Reshaping a two-helix minibinder on a DUF1905 domain: a case study in interface chemistry

The target is a DUF1905 domain-containing protein from Flavobacterium sp., and the binder is an 87-residue minibinder.

Target sequence: MSRYMLQKFDSGMHYILVPDAVVAAIRKNGNTRAICTLNKAETFHCALLPKKEGGYFVNVGSKICKKLKIGVGSEVEATFEIDQSEIQFAVPEEWTAVLTTDEEAKQIFERLSLGNQRGLLHLIDQVKSTEKRVERALKIAEKLKMGITSPRIILK
Starting binder sequence: HRVLSVGDVRLEIVRKGDRARVRLRIRVRDRRGRARTLSREKDISESEVSILIQLLRLLRFGDETGDDDLAKAVLRLIMREFGMEDQ

Computed backbone of the complex, before any changes:
């Protein structure tokens, strides 16, 4: 268990820099996803994301920050484990980006059944260009926030 | 009034009840290196403002993670919302 400094991008998104040794351990077999536990209290799924200037970070959502009463400059204890969830498809990069920037959509998606989760990811995988994948990901996220969760109808 | 900026992209939002006036400014360079500012404005619904804010968050995310393909794709989507076709 190690201590980390909670930081914030100019966007307002909170994050923790992850030491290279921890990054290497999680990515050993190409895995980019982890489970983070903060202060032995809040546990969440997250992605190891590259920082433009180098290194990797994990996003800490505003809801979690509020629950733990932490902000920029807070010192937190964190543990990281490889996320071994049974999702059989790789999560598209565009979906990771959308959920990292839309916490409400992330929370709704994570509560869905595995079948619905896979169906939604499949919709994004049907298109190839980054632009079309982002467009679908955003539409899906908006529909989730409206209470529409079925892959069969969400794009209609 | 609210102003959001990510790199060369600036979005100005003035709310009027359940609608908003938005103005997009994008600083671009042509192939000869000359700087231009593309500017468009329109009145949109609050739900459309929410989508634009999310697009700006994604653009910022692409910049912060060094993901040029994502940033370019998001910028094209922003430009499309204002009828500004990519060259």
């Amino acid at each position: 268990m190690s201590r980390y400094m909670l930081q914030k991008f100019d966007s307002g998104m909170h994050y923790i820099l992850v030491p290279d040794a921890v990054v290497a351990a999680i990515r050993k077999n190409g895995n980019t996803r982890a489970i983070c536990t903060l202060n032995k209290a809040e546990t969440f799924h997250c992605a190891l994301l590259p920082k433009k200037e180098g290194g990797y970070f994990v996003n800490v959502g505003s809801k979690i920050c509020k629950k733990l009463k932490i902000g920029v400059g807070s010192e937190v204890e964190a543990t990281f484990e490889i996320d071994q969830s049974e999702i059989q498809f790789a999560v598209p990069e565009e979906w990771t980006a959308v959920l990292t920037t839309d916490e409400e959509a992330k929370q709704i998606f994570e509560r869905l059944s595995l079948g619905n989760q896979r169906g939604l990811l499949h919709l994004i995988d049907q298109v190839k260009s980054t632009e079309k994948r982002v467009e679908r990901a955003l539409k899906i996220a908006e529909k989730l926030k409206m209470g529409i969760t079925s892959p069969r109808i969400i794009l209609k | 009034h609210r102003v959001l900026s990510v790199g060369d992209v600036r979005l100005e939002i003035v709310r009027k009840g359940d609608r908003a006036r938005v103005r997009l400014r994008i600083r671009v360079r042509d192939r000869r290196g000359r700087a231009r500012t593309l500017s468009r404005e329109k009145d949109i619904s609050e739900s459309e403002v929410s989508i634009l804010i999310q697009l700006l968050r994604l653009l910022r995310f692409g910049d912060e993670t060094g993901d040029d393909d994502l940033a370019k794709a998001v910028l094209r989507l922003i430009m499309r919302e204002f009828g500004m076709e990519d060259q």

The structures and the effects on binding described here all come from a structure prediction model; none has been measured.

The binder uses two helices. On the first, Phe61 sits among target residues Met13, Leu49, Ala97, Thr100 and Thr101, while Leu58 covers Ala97, Val98 and Leu138. Nearby, Arg60 lies on Ser11 and Glu64 on Phe9. On the second helix, Ala73 and Leu77 lie along a helical target surface containing Thr130, Glu131, Val134 and Glu135, and Arg80 forms salt bridges with both glutamates. The site is thus greasy at one end and largely acidic at the other.

The first mutant carries p.Leu55Ala + p.Asp69Gln. In the starting design, Leu55 packs against target Leu138, and Asp69 only grazes Thr130. The mutant is predicted to strengthen binding and becomes the current lead. Ala55 now scarcely reaches Leu138, whereas Gln69 packs against Thr130 and hydrogen-bonds to it. Binder Ser50 also gains a hydrogen bond to Glu142, though Leu77 loses contact with Glu131 and Val134. Removing a negative charge near Glu93 and Glu131 may help, but the two mutations are not separated.

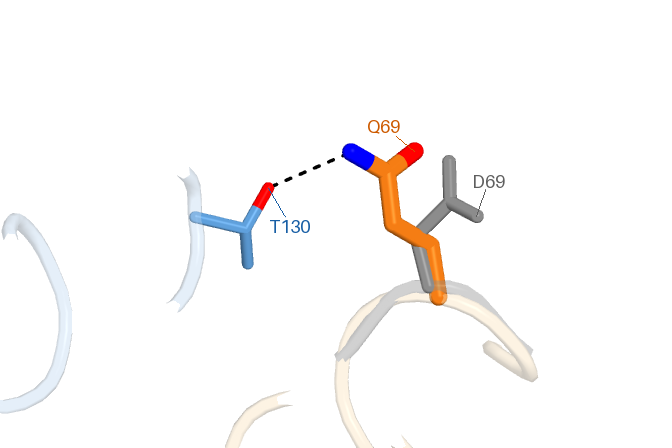
Close-up of p.Asp69Gln beside target Thr130, with the old side chain in gray, the new one in orange and the target residue in blue. Each close-up shows one of several predicted models, with close polar atoms joined by dashes; the text follows the consensus of the predictions, so the two can differ.

The next mutant combines p.Ile51Leu + p.Ala55Tyr + p.Ala73Ile + p.Leu77Phe. In the current lead, Ile51 packs on Glu142, Ala55 lightly touches Leu138, Ala73 lies on Thr130 and Glu131, and Leu77 rests on Glu135. The combination is predicted to leave binding essentially unchanged, so the lead stays. Phe77 spreads over Glu131, Val134, Glu135 and Leu138, and Tyr55 packs on Leu138. Against this, Leu51 has no steady contact and Arg80 loses its salt bridge with Glu131. The gains and losses may simply offset each other.

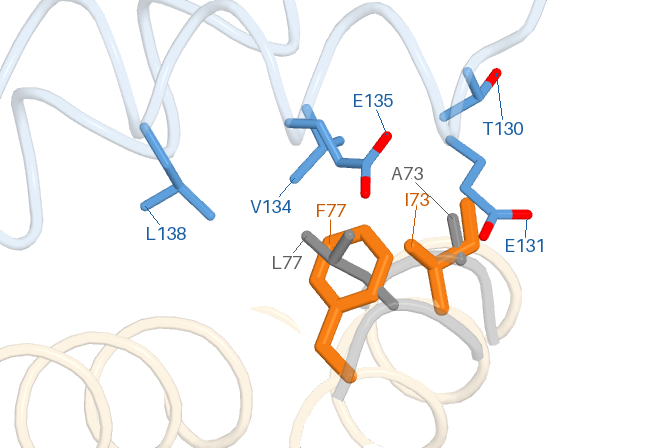
Close-up of p.Leu77Phe and p.Ala73Ile with target residues Thr130, Glu131, Val134, Glu135 and Leu138.

The following mutant has p.Ser47Leu + p.Glu64Asp + p.Thr65Ile + p.Gln69Lys. Before the change, Ser47 packs on Glu142, and Gln69 packs on and hydrogen-bonds to Thr130. Glu64 touches Phe9, hydrogen-bonds to Ser11 and pairs with Lys52 backbone to backbone; Thr65 packs on Pro50 and Phe57. The mutant is predicted to strengthen binding and is the new current lead. Asp64 keeps Phe9 and hydrogen-bonds to both the side chain and the backbone of Ser11. Ile65 packs on Phe9 and Phe57, and its backbone takes over the pairing with Lys52. Leu47 and Lys69 make only light contacts. The greasier isoleucine plausibly suits the two phenylalanines, although four mutations share the credit.

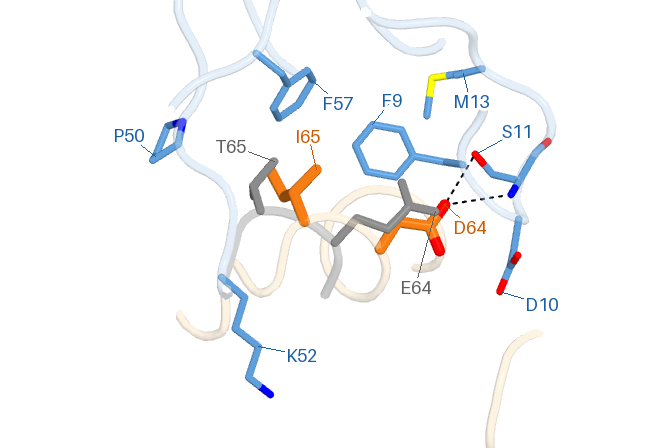
Close-up of p.Glu64Asp and p.Thr65Ile with target residues Phe9, Asp10, Ser11, Met13, Pro50, Lys52 and Phe57.

Now p.Arg57Glu + p.Ala73Ile are introduced. Arg57 brushes Thr101, and Ala73 packs on Thr130 and Glu131. This mutant is predicted to weaken binding, and the current lead is kept. Glu57 still only brushes Thr101, and Ile73 touches the same two residues as alanine did, so the contacts at the mutated positions do not explain the result. Elsewhere, Phe61 loses Ala97 and Arg80 loses its salt bridge with Glu135, which may contribute.

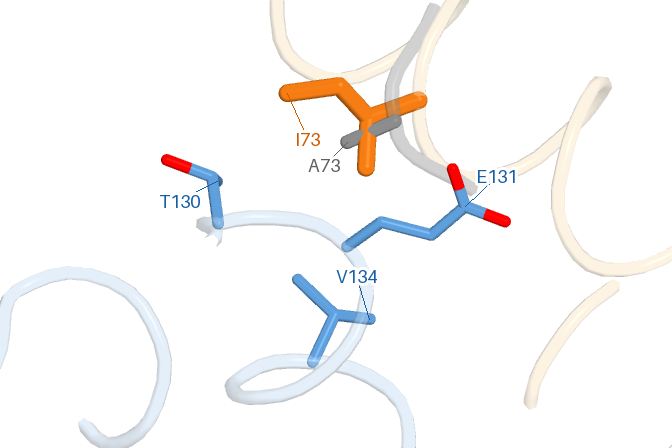
Close-up of p.Ala73Ile with target residues Thr130, Glu131 and Val134.

Another mutant joins p.Arg60Gln + p.Asp64Gly + p.Gly66Asp + p.Arg80His. Arg60 packs on Ser11, Asp64 touches Phe9 and hydrogen-bonds to Ser11, Gly66 grazes Lys52, and Arg80 bridges Glu131 and Glu135. Binding is predicted to weaken sharply; the lead is unchanged. Gln60 and Asp66 find no steady partner, Gly64 barely meets Glu93, and His80 only brushes Glu131. Phe61 also loses Met13, Phe57 and Ala97. Glycine has no side chain with which to replace the bonds to Ser11, a likely part of the loss.

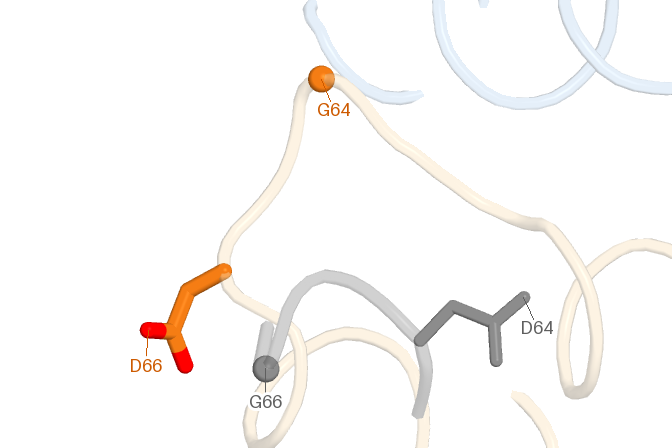
Close-up of p.Asp64Gly and p.Gly66Asp, with the old binder laid onto the new pose and no target residue close enough to be drawn.

The next pair is p.Ile51Trp + p.Phe61Asn. Ile51 packs on Lys139 and Glu142, while Phe61 touches Met13, Leu49, Phe57, Ala97, Thr100 and Thr101. The mutant is predicted to weaken binding sharply, and the current lead stands. Trp51 packs on Leu138 and Glu142, but Asn61 retains only Thr101. A small polar side chain is probably a poor substitute for phenylalanine in these largely hydrophobic surroundings.

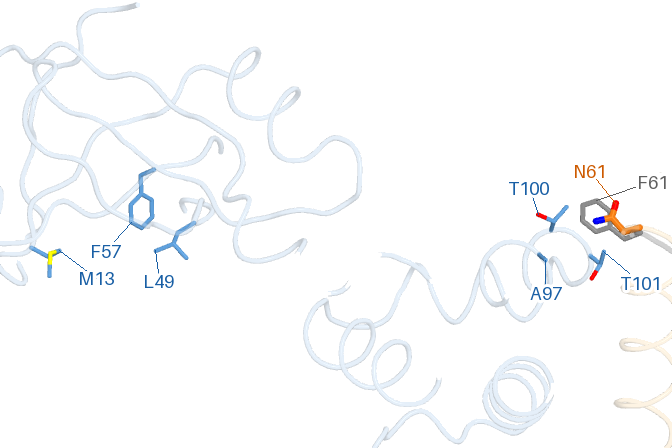
Close-up of p.Phe61Asn with target residues Met13, Leu49, Phe57, Ala97, Thr100 and Thr101.

In p.Gln54Tyr + p.Leu58Ala, the first mutation replaces a glutamine that lightly touches Thr101, Asp102, Leu138, Glu142 and Lys145. The second shortens a leucine packed on Ala97 and Val98. The mutant is predicted to weaken binding and is not carried forward. Tyr54 packs on Thr101 and Asp102, and Arg57 gains a hydrogen bond to the backbone of Thr101. Ala58, however, merely brushes Thr101. The smaller side chain likely leaves the Ala97 and Val98 surface poorly covered.

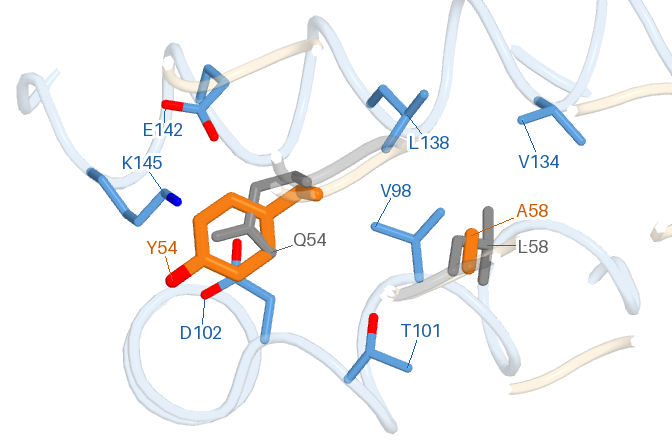
Close-up of p.Gln54Tyr and p.Leu58Ala with target residues Val98, Thr101, Asp102, Val134, Leu138, Glu142 and Lys145.

A fourfold mutant follows: p.Asp64Phe + p.Ile65Ser + p.Lys69Arg + p.Leu77Ile. In the lead, Asp64 serves Phe9 and Ser11, Ile65 serves Phe9, Phe57 and the backbone of Lys52, Lys69 grazes Glu93 and Thr130, and Leu77 packs on Glu135. Binding is predicted to weaken, so the lead remains. Arg69 forms a salt bridge with Glu93 and a hydrogen bond to Thr130, and Ile77 packs on Glu131, Val134 and Glu135. Phe64 and Ser65 have no steady contacts, and Phe61 loses Met13 and Phe57. The new contacts on the second helix apparently do not repay those lost on the first.

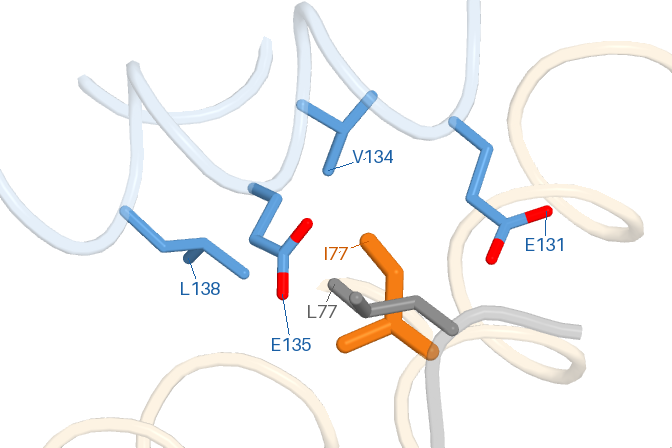
Close-up of p.Leu77Ile with target residues Glu131, Val134, Glu135 and Leu138.

Next come p.Ser50His + p.Ile51Lys + p.Phe61Met + p.Lys69Tyr. Ser50 packs on Glu142, Ile51 on Lys139 and Glu142, and Phe61 on its six neighbors, while Lys69 grazes Glu93 and Thr130. This mutant is predicted to weaken binding sharply, leaving the lead in place. Met61 still meets Met13, Ala97, Thr100 and Thr101 but loses Leu49 and Phe57. His50 and Tyr69 make only light contacts, and Lys51 keeps Glu142 alone. Methionine is hydrophobic but lacks the aromatic ring, which may matter here.

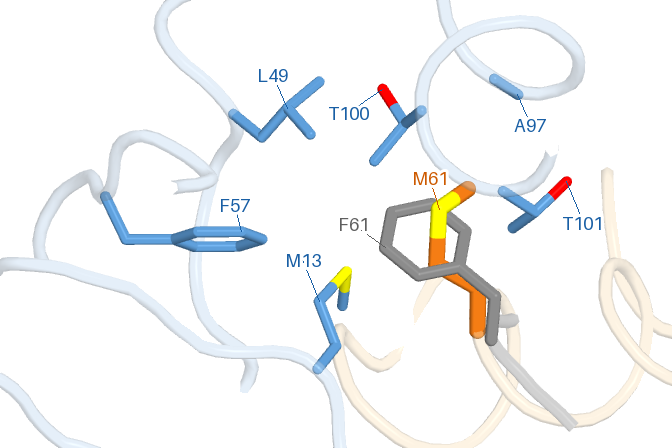
Close-up of p.Phe61Met with target residues Met13, Leu49, Phe57, Ala97, Thr100 and Thr101.

The mutant p.Leu77Lys + p.Glu81Ile changes only the second helix. Leu77 packs on Glu135, and Glu81 places a like charge near that same glutamate. The change is predicted to weaken binding; the current lead holds. Lys77 forms a salt bridge with Glu135, but Arg80 loses its own, and Ile81 has no steady contact. One positive charge may merely be displacing another, at the cost of a hydrophobic side chain.

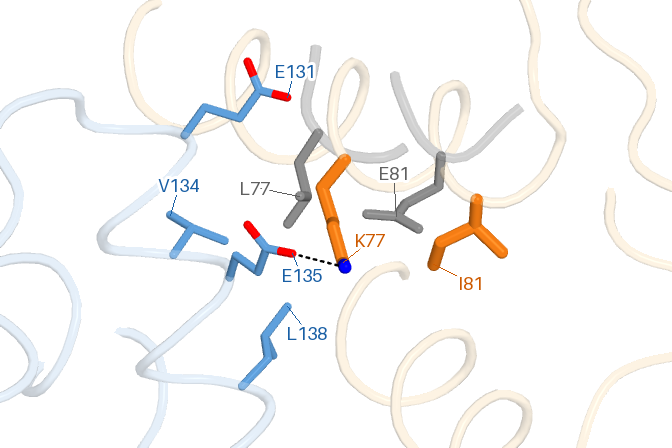
Close-up of p.Leu77Lys and p.Glu81Ile with target residues Glu131, Val134, Glu135 and Leu138.

The next mutant brings p.Leu58Ile + p.Arg60Ala + p.Val74Glu + p.Arg76Asn. Leu58 packs on Ala97 and Val98, Arg60 on Ser11, Val74 lightly touches Val134, and Arg76 forms a salt bridge with Glu131. Binding is predicted to weaken sharply, and the lead does not change. The model finds no reliable docked arrangement, so no new contacts can be read. Adding Glu74 while removing Arg76 makes the binder more negative near Glu131, a plausible source of repulsion.

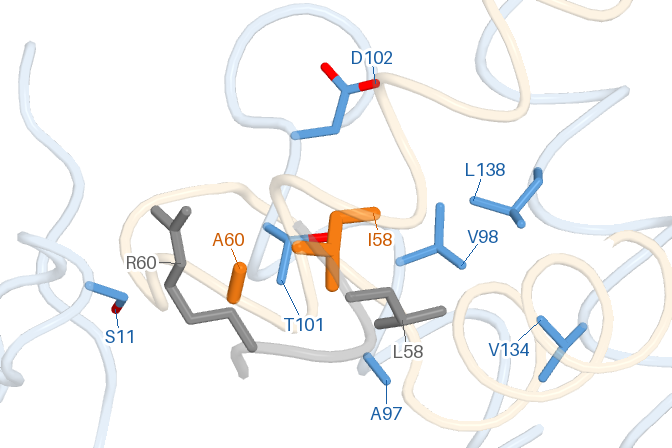
Close-up of p.Leu58Ile and p.Arg60Ala, laid onto the earlier design's pose, with target residues Ser11, Ala97, Val98, Thr101, Asp102, Val134 and Leu138.

Then p.Gln54Val + p.Phe61Ser + p.Asp64Phe + p.Lys69His are tried together. Gln54 and Lys69 make light contacts, Phe61 packs on its six neighbors, and Asp64 holds Phe9 and Ser11. The mutant is predicted to weaken binding sharply and is set aside. Val54 packs on Leu138, and His69 hydrogen-bonds to Thr130, yet Ser61 only brushes Thr101 and Phe64 has no steady contact. Serine is probably too small and polar to replace phenylalanine.

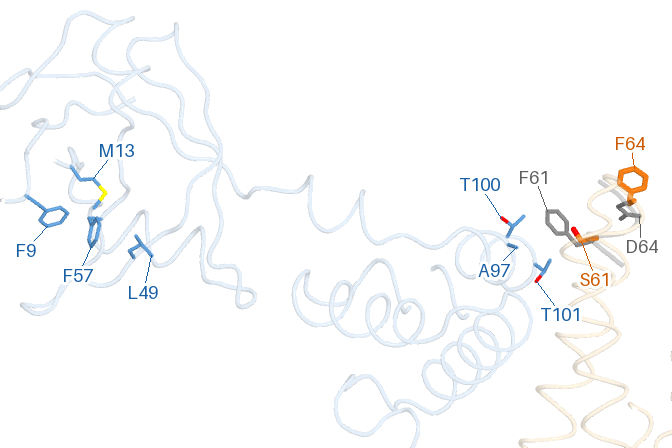
Close-up of p.Phe61Ser and p.Asp64Phe with target residues Phe9, Met13, Leu49, Phe57, Ala97, Thr100 and Thr101.

The double mutant p.Leu58Pro + p.Phe61Asp alters the two hydrophobic residues that cover Ala97. Leu58 also packs on Val98, and Phe61 on Met13, Leu49, Phe57, Thr100 and Thr101. Binding is predicted to weaken sharply, and the lead is retained. No dependable pose emerges. Proline tends to disrupt helices and aspartate brings charge to a hydrophobic area, so either could be responsible.

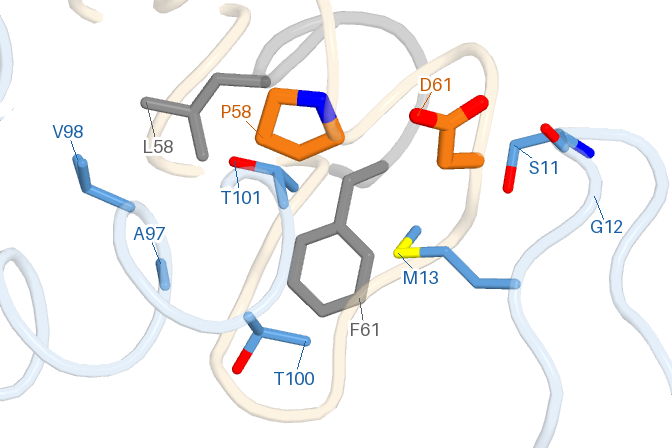
Close-up of p.Phe61Asp and p.Leu58Pro, laid onto the earlier design's pose, with target residues Ser11, Gly12, Met13, Ala97, Val98, Thr100 and Thr101.

Four mutations meet in p.Ala55Ser + p.Leu58Gly + p.Leu70Ile + p.Arg80Tyr. Ala55 brushes Leu138, Leu58 packs on Ala97 and Val98, Leu70 lightly touches Ala97 and Val134, and Arg80 bridges Glu131 and Glu135. The mutant is predicted to weaken binding sharply; the lead stays. Again the pose is too uncertain to assign contacts. Tyrosine cannot supply arginine's positive charge, which may be part of the problem.

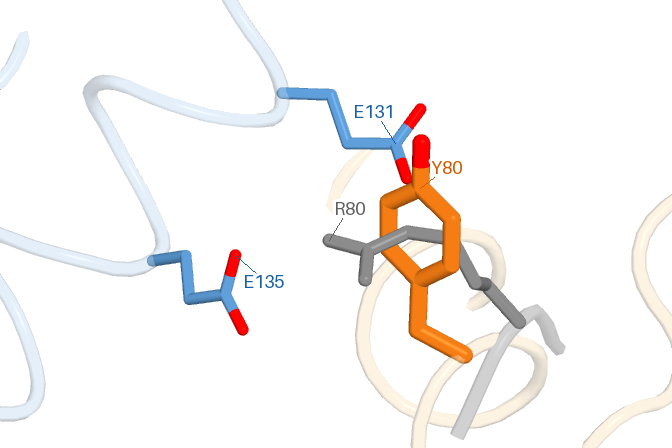
Close-up of p.Arg80Tyr, laid onto the earlier design's pose, with target residues Glu131 and Glu135.

Charge dominates the next set, p.Leu58Ile + p.Lys69Glu + p.Arg76Glu + p.Glu81Gln. Leu58 covers Ala97 and Val98, Lys69 grazes Glu93 and Thr130, Arg76 pairs with Glu131, and Glu81 lies near Glu135. Binding is predicted to weaken, and the lead is kept. Ile58 packs on Val98 and Leu138, and Glu69 hydrogen-bonds to Thr130. Gln81 has no steady contact, while Glu76 now faces Glu131, where repulsion probably replaces attraction.

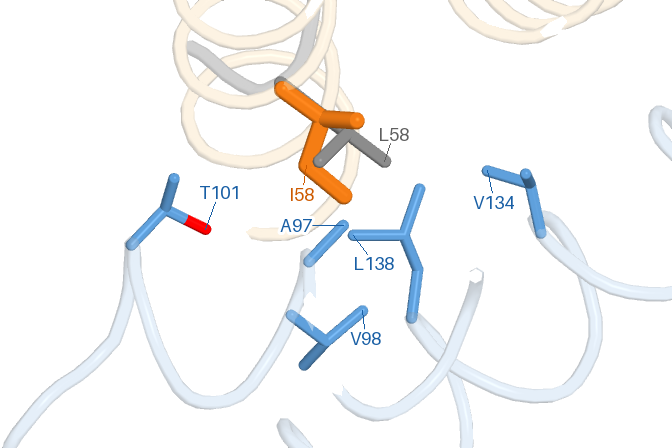
Close-up of p.Leu58Ile with target residues Ala97, Val98, Thr101, Val134 and Leu138.

The mutant p.Leu58Glu + p.Arg76His again touches both helices. It replaces the leucine on Ala97 and Val98 and the arginine paired with Glu131. It is predicted to weaken binding sharply, so the lead is unchanged. There is no trustworthy pose to interpret. A charged glutamate is likely ill-suited to the hydrophobic surface that leucine covers.

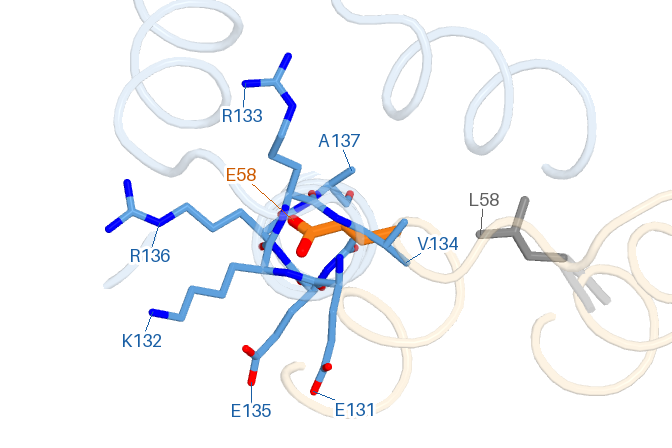
Close-up of p.Leu58Glu, laid onto the earlier design's pose, with target residues Glu131, Lys132, Arg133, Val134, Glu135, Arg136 and Ala137.

The mutant p.Gln54Thr + p.Phe61Met + p.Ile65Leu + p.Leu77Lys changes a lightly placed glutamine, the central phenylalanine, the isoleucine on Phe9 and Phe57, and the leucine on Glu135. It is predicted to weaken binding sharply and is not adopted. Thr54 packs on Leu138 and hydrogen-bonds to Glu142. Met61, however, loses Met13, Leu49 and Phe57, while Leu65 has no steady contact and the backbone pairing with Lys52 disappears. Lys77 packs on Leu138, and Arg80 loses its bridge to Glu135. The shrunken hydrophobic contact around Phe57 is a likely contributor.

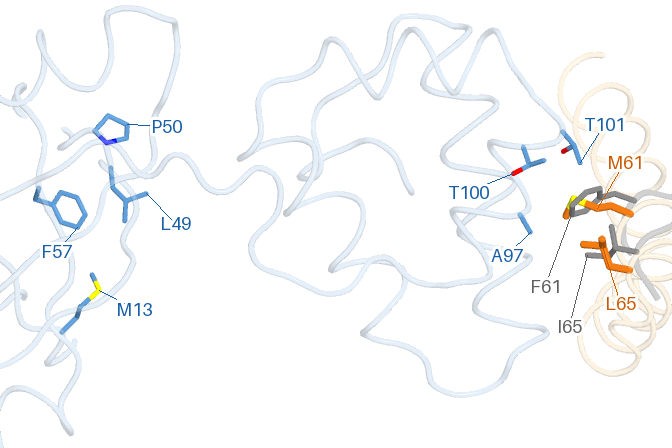
Close-up of p.Phe61Met and p.Ile65Leu with target residues Met13, Leu49, Pro50, Phe57, Ala97, Thr100 and Thr101.

The final lead is therefore the mutant that adds Leu47, Asp64, Ile65 and Lys69 to the earlier Ala55. It is predicted to bind more strongly than the starting design.

Final binder sequence: HRVLSVGDVRLEIVRKGDRARVRLRIRVRDRRGRARTLSREKDISELEVSILIQALRLLRFGDDIGDDKLAKAVLRLIMREFGMEDQ

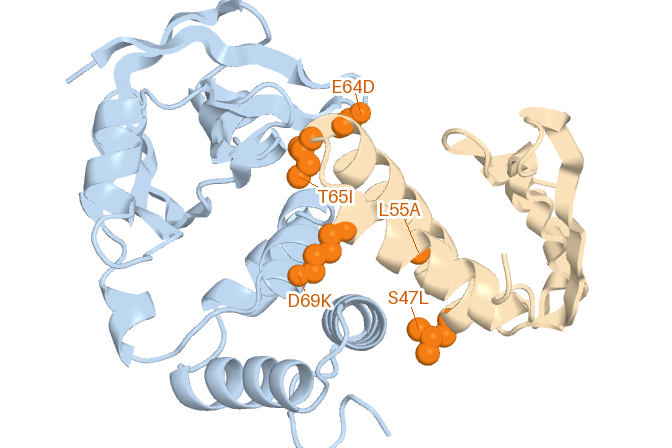
The whole final complex, with the target in pale blue, the binder in pale orange and the side chains that differ from the start shown as orange spheres.

For this target, the predictions favor a binder whose first helix presents phenylalanine at 61 and leucine at 58. Asparagine, serine, aspartate and methionine at 61 all appear in sharply weakened mutants, and alanine, isoleucine, proline, glycine and glutamate at 58 all appear in weakened ones. Next to them, aspartate at 64 suits Ser11, isoleucine at 65 suits Phe9 and Phe57, and arginine at 60 is best kept.

The second helix faces acidic residues, so arginine is favored at 76 and 80, and extra negative charge is best avoided. Leucine at 77 seems sufficient: phenylalanine is tolerated in one combination, while lysine gives no benefit in either of its trials. At 69, glutamine and then lysine accompany the gains, but a hydrogen bond to Thr130 does not by itself ensure improvement. Since every mutant combines several mutations, these are preferences for whole combinations, not proven effects of single residues.